Target, 8-oxo-dGTP diphosphatase from the Bacteroidota/Chlorobiota group: MQRGNGWCHLPDTRPEPLSHSHTGEAMFDEQDELVRVAVAVIRKDEEVLICQRGINHRYGLKWEFPGGKTIPGETLVECLERELWEEINIEPVKPKELKTIQATYPDGGNFLITFFLVTEFTGELENKVFEDIKWVHPDNISQYEMLQGSVPILPYLK

Starting design, a 64-residue minibinder: MTREEELEEILRARERRFGEPFDASDYTEEDIEIMVNFRRRMLAKGVTEESIALSLELYFEYPR

The two are predicted to dock like this:
């Protein structure tokens, strides 16, 4: 049980560490609170879907994988489902955790981004929010200006 | 070391990590202060330049 206005270090309040994938970043730094992001690597045949950020966002026009931050009370999979529906009109079928990257925020908090492999989905793919979306063979991704946070996942796409 | 020199080292570390040139027009003066102050604190703790570069990219891609 966790006290809402107090400190979160009751014996059983610390959630289990995230996936045992220690894929490059420091362990949890301090607080129970963390920023979690779910991102979908969506494959169709040999290609992956990349999405271009709108001009009015930071790093506008750079390319990324679709997804976003969790909201309170969501699991990562629920977040992925919501973001894919909102952004591109699909529902993932049995997404699989591919890799988690952990980093430290400049203000001292923790950040976790989990990439999910999505090889099957329902719905009709529709660009609802991006400047553009494209199916691209992984060998050709280097032709696109990707968000730098996406670059570490690229070796895992082959 | 000056702030400008520290920024240059941040840019080099990012280029090594990600393989592409840093575009300074993506960052405000406030962003630069965040990057430099974070780097100073993390280097003092023995964190590598490569880990610092990744943390900063993720921060700017998905701010709080």
């Amino acid at each position: 049980m966790q006290r809402g206005n107090g400190w979160c270090h009751l014996p059983d309040t610390r959630p289990e560490p995230l996936s045992h994938s220690h894929t490059g970043e420091a362990m949890f730094d301090e607080q129970d609170e963390l920023v979690r992001v779910a991102v979908a690597v969506i494959r169709k045949d040999e290609e992956v879907l990349i999405c271009q950020r709108g001009i009015n966002h930071r790093y506008g026009l750079k390319w990324e994988f679709p997804g976003g931050k969790t909201i309170p009370g969501e699991t990562l999979v629920e977040c992925l489902e919501r973001e894919l529906w909102e952004e591109i009109n699909i529902e993932p079928v049995k997404p699989k955790e591919l890799k988690t990257i952990q980093a430290t925020y400049p203000d001292g908090g923790n950040f976790l981004i989990t990439f999910f492999l999505v090889t099957e989905f329902t719905g009709e793919l529709e660009n609802k929010v991006f400047e553009d979306i494209k199916w691209v063979h992984p060998d050709n991704i280097s032709q696109y200006e990707m968000l730098q946070g996406s670059v570490p996942i690229l070796p895992y796409l082959k | 070391m000056t702030r400008e020199e520290e920024l240059e080292e941040i840019l080099r570390a990012r280029e090594r990590r990600f393989g592409e040139p840093f575009d300074a027009s993506d960052y405000t003066e406030e962003d630069i202060e965040i990057m430099v102050n974070f780097r100073r604190r993390m280097l003092a703790k023995g964190v590598t330049e490569e880990s610092i570069a990744l943390s900063l990219e993720l921060y700017f891609e998905y701010p709080r």

The site on the target includes strand residues V37, A103, T104, Y105, F111 and I113, the adjoining loop at P106 and D107, another loop at R58 and Y59, and a stretch from L147 to G149 leading into a helix. The binder meets it with three helices, their connecting loops and a C-terminal tail. Both chains have a Y59, so I'll say whose I mean. All structures here, and all verdicts on whether a change helps or hurts, are computed rather than measured. Each mutant is made from the best design so far, the incumbent, and compared with it.

For Y59I, the model expects binding to fall sharply. The binder's Y59, in helix 3, lies against target Y105 and P106, and the mutant has no dependable pose. Aromatic rings pack well against proline, and a shorter, branched isoleucine probably cannot cover the same surface.

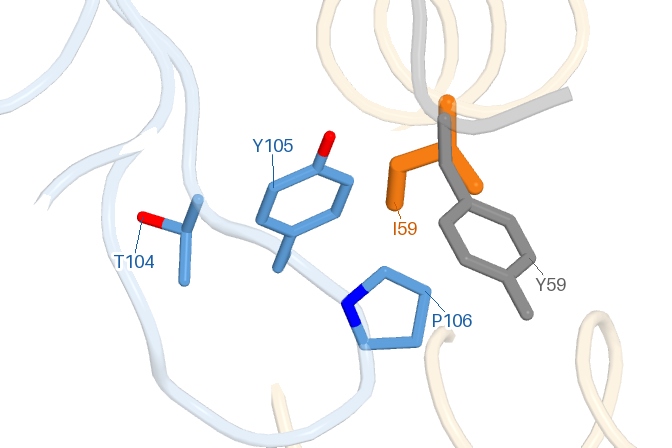
Y59I overlaid on the earlier pose near target T104, Y105 and P106, with the old side chain gray, the new one orange and target residues blue. In every panel, a dashed line is a polar contact in that particular model; some don't hold up in repeat predictions, and the text doesn't count them.

Mutant F60V; predicted binding is greatly diminished. F60, next along helix 3, rests on target R58 and Y59. The model cannot place the valine version reliably, but the likely cost is the reach and flat face of the ring, which suit both an arginine and a tyrosine.

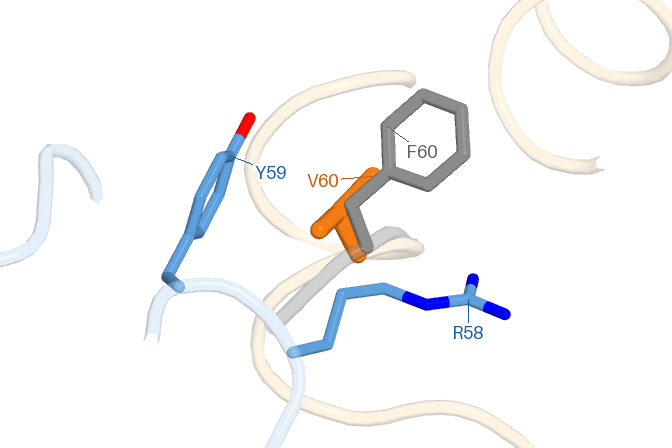
F60V beside target R58 and Y59.

Against the incumbent, E8R/E49D/E61Y/Y62K is computed to be far worse, with no trustworthy pose. The binder's E8 and E49 have no lasting target contacts. Its E61, however, hydrogen bonds to the backbone of target Q148 and G149, and its Y62 packs against target V37 and I113. Losing the carboxylate or putting a charge on that greasy patch could each hurt, and this mutant cannot separate them.

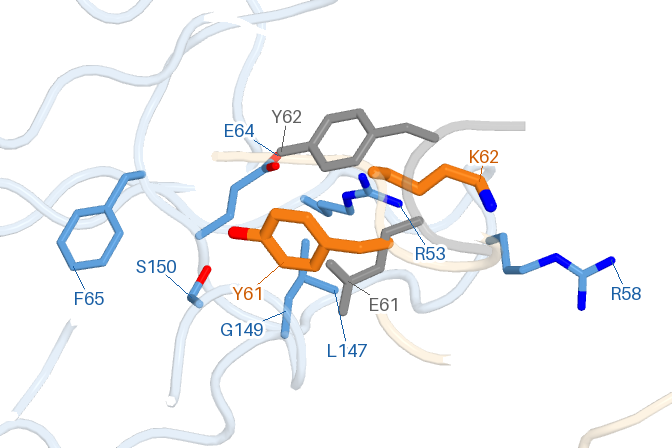
E61Y and Y62K overlaid on the earlier pose, with target R53, R58, L147 and G149 among the residues drawn.

With L58N in place, the binder is predicted to hold the target much more loosely. L58 in helix 3 sits against target F111, I113 and G149. No clear pose emerges for asparagine, whose polar amide presumably pays to shed water and gets little back from this hydrophobic surface.

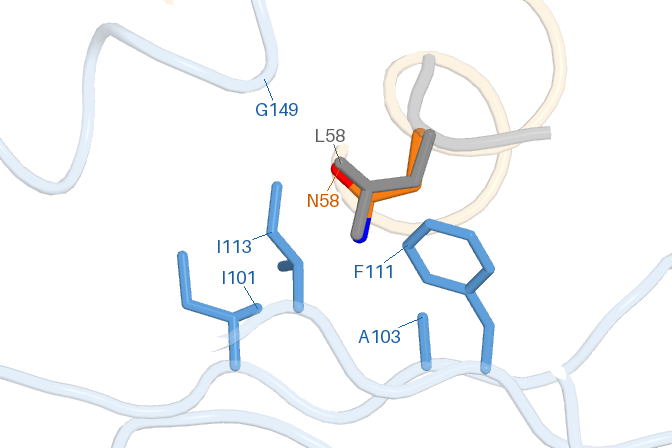
L58N overlaid on the earlier pose among target I101, A103, F111, I113 and G149.

For Y59R, the model expects a steep drop in binding and settles on no pose. Arginine has the length that isoleucine lacks, so reach alone does not seem to be enough at target Y105 and P106. A flexible, charged chain looks a poor substitute for the binder's ring.

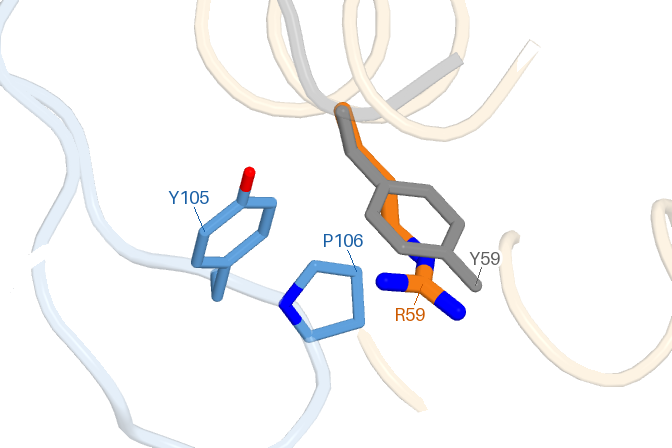
Y59R overlaid on the earlier pose next to target Y105 and P106.

Mutant M42Q/K45E/E57Q/E61Y; computed binding is diminished, and the placement is uncertain. M42 and K45, in the binder's helix 2, make no regular contact, while its E57 leans on target Q148. E61Y again removes the carboxylate that meets the target backbone, which makes it a suspect, though it has company both times.

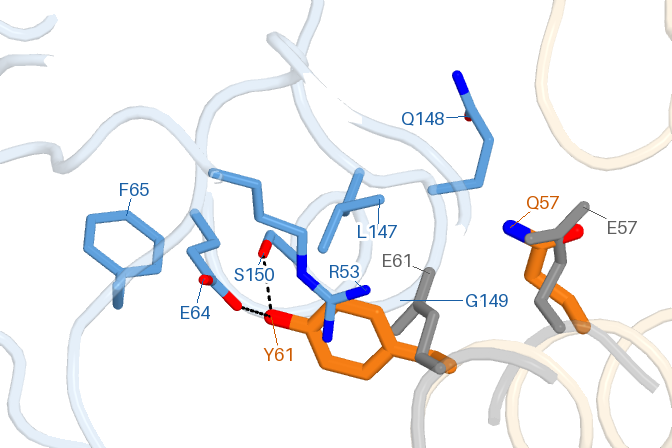
E61Y and E57Q near target R53, L147, Q148 and G149.

Compared with the incumbent, Y59S is predicted to be far worse, again without a reliable pose. Serine keeps a hydroxyl but gives up the ring. With branched, charged and small polar replacements all losing, the simplest reading is that target Y105 and P106 favor a broad aromatic partner.

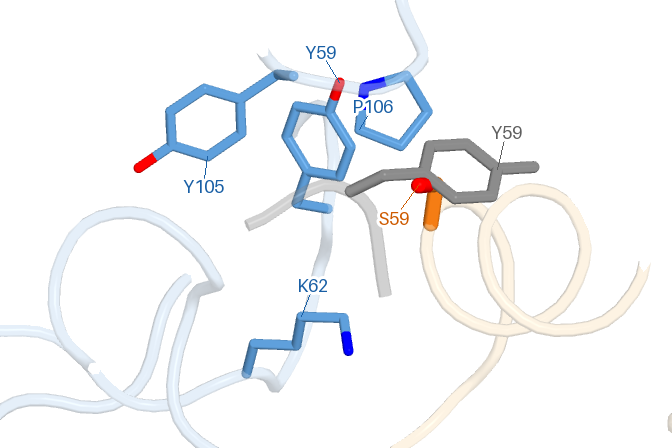
Y59S with target Y59, K62, Y105 and P106.

Once F18T/E20Q/E57R/E61D goes in, modelled binding is looser and the pose is unresolved. All of these binder positions originally touch target Q148, and E20 also forms a salt bridge with target K62. Aspartate keeps the charge of E61 but may be too short for its hydrogen bonds. With so much altered around Q148, no single change can take the blame.

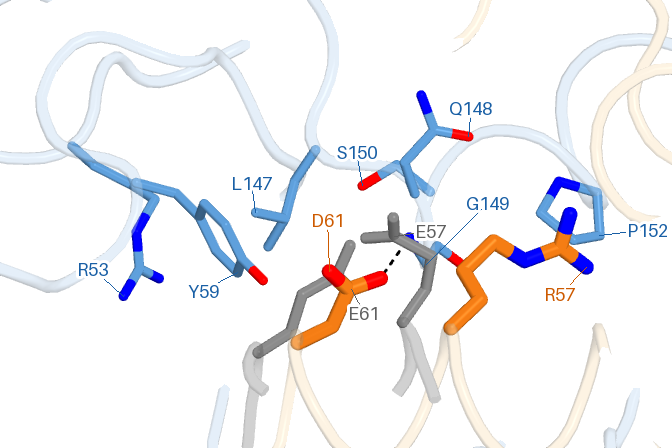
E61D and E57R near target Y59, L147, Q148 and G149.

For R14Y/E20Y/Y27W/F60M, the model expects binding to fall and offers no firm pose. The binder's R14 only grazes target Q148, but the other changes disturb established contacts. E20 gives up its charge, Y27 loses the hydroxyl that can hydrogen bond to target Y59, and F60 loses its ring. Any of these could be responsible.

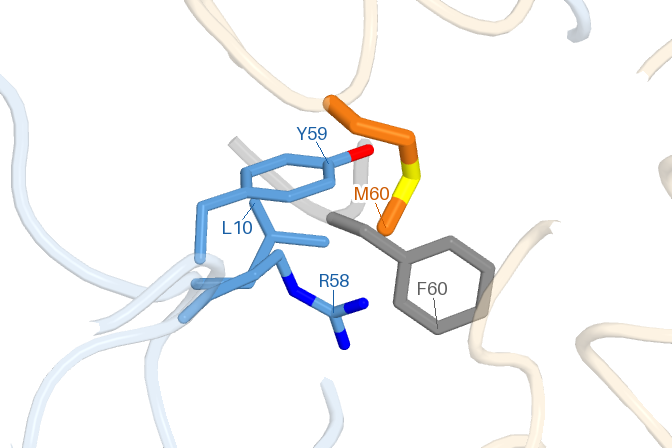
F60M with target L10, R58 and Y59.

Mutant E20Q/K45E/S55N/Y62W; predicted binding is enhanced, and this becomes the incumbent. In the binder's tail, W62 keeps the contact with target V37 and trades I113 for G67 and G68. Glycines leave their backbone exposed, which can suit a wide indole ring. N55 in helix 3 retains serine's hydrogen bond to the target T104 backbone and adds packing on A103 and T104.

Meanwhile, the binder's Q20 loses the salt bridge to target K62, its F38 slips off T104, and its E45 makes no steady contact. The new packing at 55 and 62 plausibly outweighs the losses, but the gain belongs to the whole set.

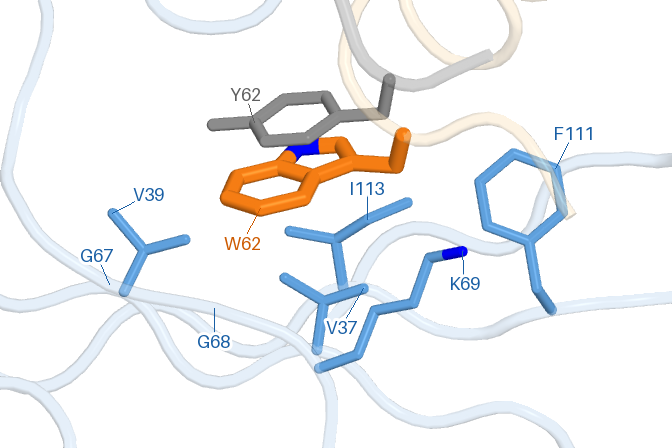
Y62W among target V37, V39, G67, G68, K69, F111 and I113.

Against that new incumbent, D26F is computed to be better and is carried forward. This residue, in the loop before the binder's helix 2, hydrogen bonds to target R58 through its backbone, so the bond survives the swap. The ring adds packing on target Y59 and K62, apparently using surface that aspartate leaves unused.

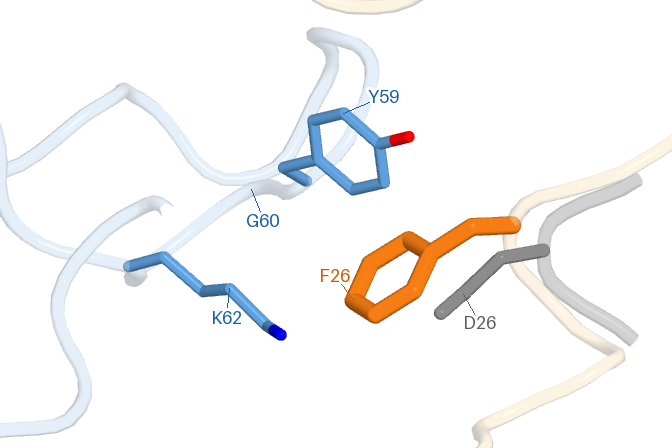
D26F beside target Y59, G60 and K62.

With E61A in place, the binder is predicted to bind much more loosely. Alanine still touches target Y59 but loses L147 and the hydrogen bonds to the Q148 and G149 backbone. The pose shifts, and the binder's E57 picks up L147 and G149 without making up the loss. This isolates position 61 and suggests that glutamate anchors the end of helix 3, as backbone NH groups at the start of a target helix are good partners for a carboxylate.

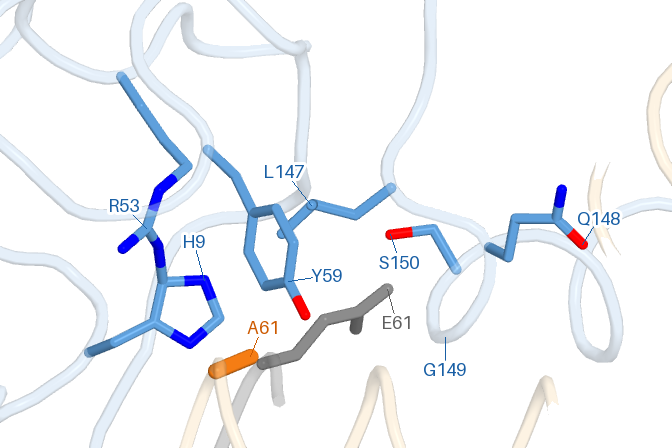
E61A near target R53, Y59, L147, Q148 and G149.

For P63V, the model expects binding to fall a long way. Valine gains packing on target Y105 and F111, but proline's backbone hydrogen bond to target K69 disappears. The binder's R64 also loses target Y105 and its salt bridge with D107, ending up near the like-charged target R58. Proline probably holds the tail in shape, and extra packing, including some from the binder's Y59 and W62, does not compensate.

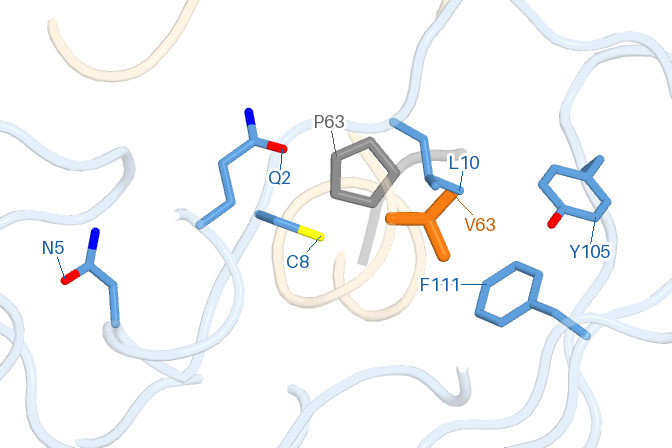
P63V with target Y105, F111 and N-terminal residues including C8 and L10.

Mutant R14Y; computed binding is enhanced, giving a new incumbent. In this background, the arginine in the binder's helix 1 only brushes target Y59. Tyrosine both packs against target Q148 and hydrogen bonds to it, which likely explains the gain. The same change appeared in an earlier losing combination, so a poor group result need not condemn every member.

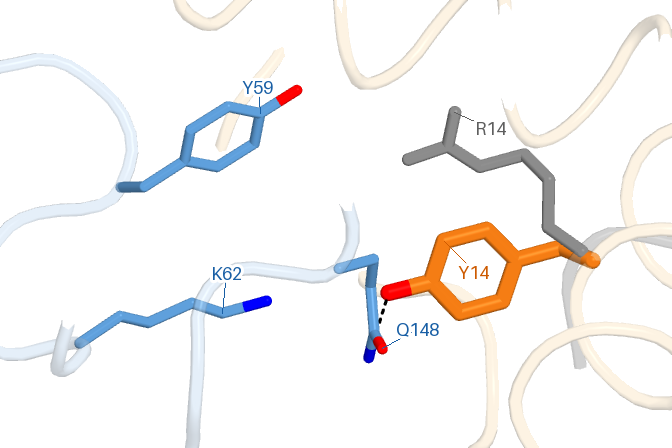
R14Y near target Y59, K62 and Q148.

Set beside the incumbent, Y27E/R41Y/E57Q/R64I is predicted to be far worse, with no convincing pose. The binder's Y27 loses the ring that lies on target Y59, and E57, next to target Q148, is neutralized. Both replaced arginines serve the same target loop: R41 hydrogen bonds to the P106 backbone, while R64 pairs with D107 and bonds to the G108 backbone. Stripping that loop of polar partners is a plausible cause, though not an isolated one.

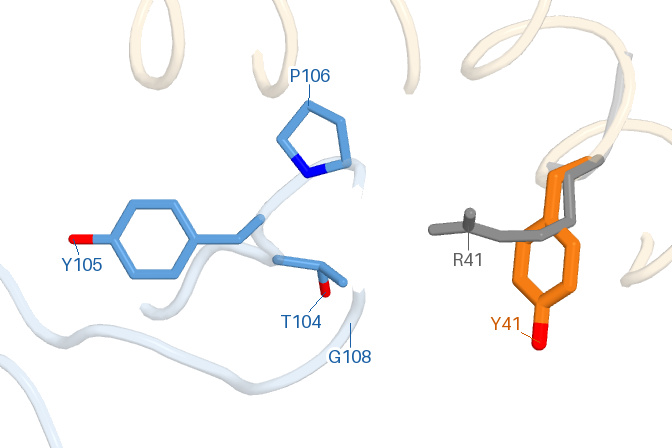
R41Y overlaid on the earlier pose near target T104, Y105, P106 and G108.

Once Y14R/R17K/F26D/W62Y is introduced, modelled binding is much looser and the pose moves. Apart from R17K, which removes a faint touch on target P152, these changes restore starting residues. Position 14 lets go of target Q148, position 26 loses target Y59 and K62, and position 62 returns from the target's glycines to I113. That fits the larger aromatics being useful, without showing how much each contributes.

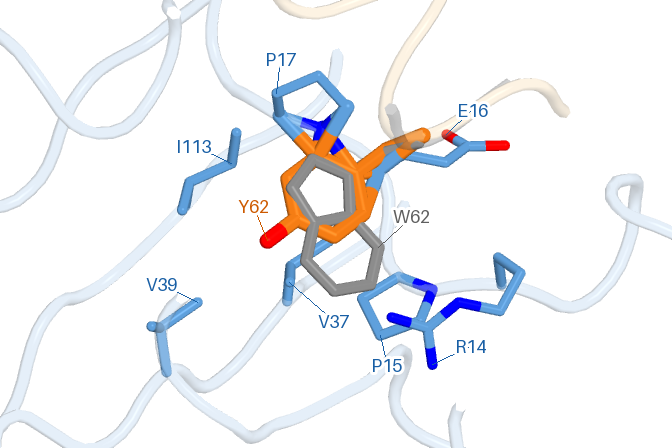
W62Y with target V37, V39 and I113 and the target stretch from R14 to P17.

For E57F, the model expects binding to fall. Phenylalanine in helix 3 packs on target Q148 just as glutamate does and finds no new partner, while the binder's R64 loses its packing on D107. The contacts do not really explain this one, but an added ring is evidently no automatic gain.

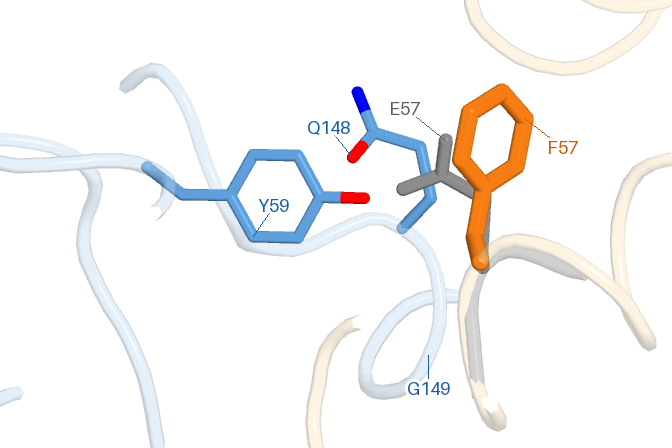
E57F beside target Y59, Q148 and G149.

Mutant R41L; predicted binding is greatly diminished. Leucine in helix 2 cannot replace arginine's hydrogen bond to the target P106 backbone and makes no lasting contact. The binder's E61 also loses its bond to target Q148, and its R64 loses packing on D107 and the bond to G108. R41 therefore seems to help seat the binder well beyond its own contact.

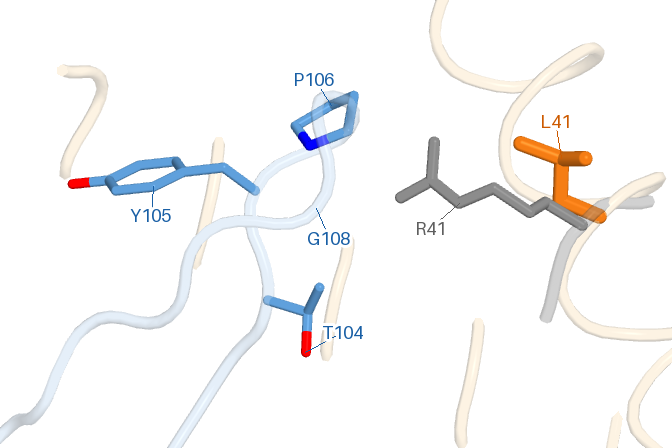
R41L near target T104, Y105, P106 and G108.

The best design overall carries R14Y/E20Q/D26F/K45E/S55N/Y62W. It is predicted to bind far better than the start, and its interface is modelled with confidence.

Final sequence: MTREEELEEILRAYERRFGQPFDASFYTEEDIEIMVNFRRRMLAEGVTEESIALNLELYFEWPR

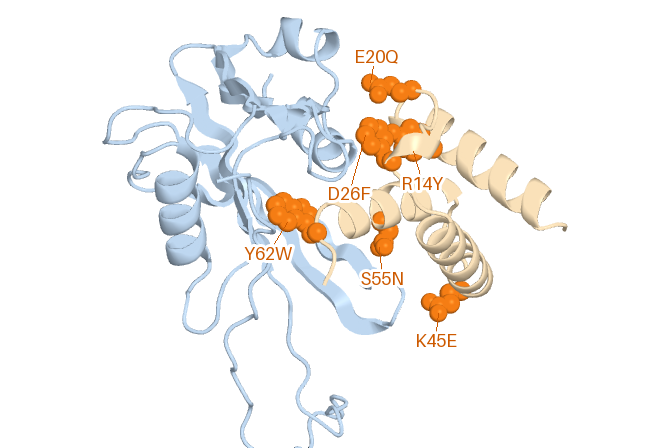
The final complex, with the target pale blue, the binder pale orange and side chains that differ from the start as orange spheres.

So what does this target want? The predictions favor a nonpolar core on the binder's helix 3: leucine at 58 against target F111 and I113, an aromatic at 59 against Y105 and P106, and another at 60 against target R58 and Y59. They also favor specific polar anchors, namely glutamate at 61 for the target's Q148 and G149 backbone and arginine at 41 for its P106 backbone. Proline at 63 appears to keep the binder's R64 paired with target D107.

Around that core, the predictions reward rings that find new partners, as binder Y14 does with target Q148 and binder F26 with target Y59 and K62. Tryptophan at 62 and asparagine at 55 look suitable too, although their gain was only seen as part of a group. The predictions argue against shrinking the core side chains or making them polar, swapping the anchors for nonpolar residues, replacing the tail's proline, and adding bulk where it reaches nothing new, as at 57.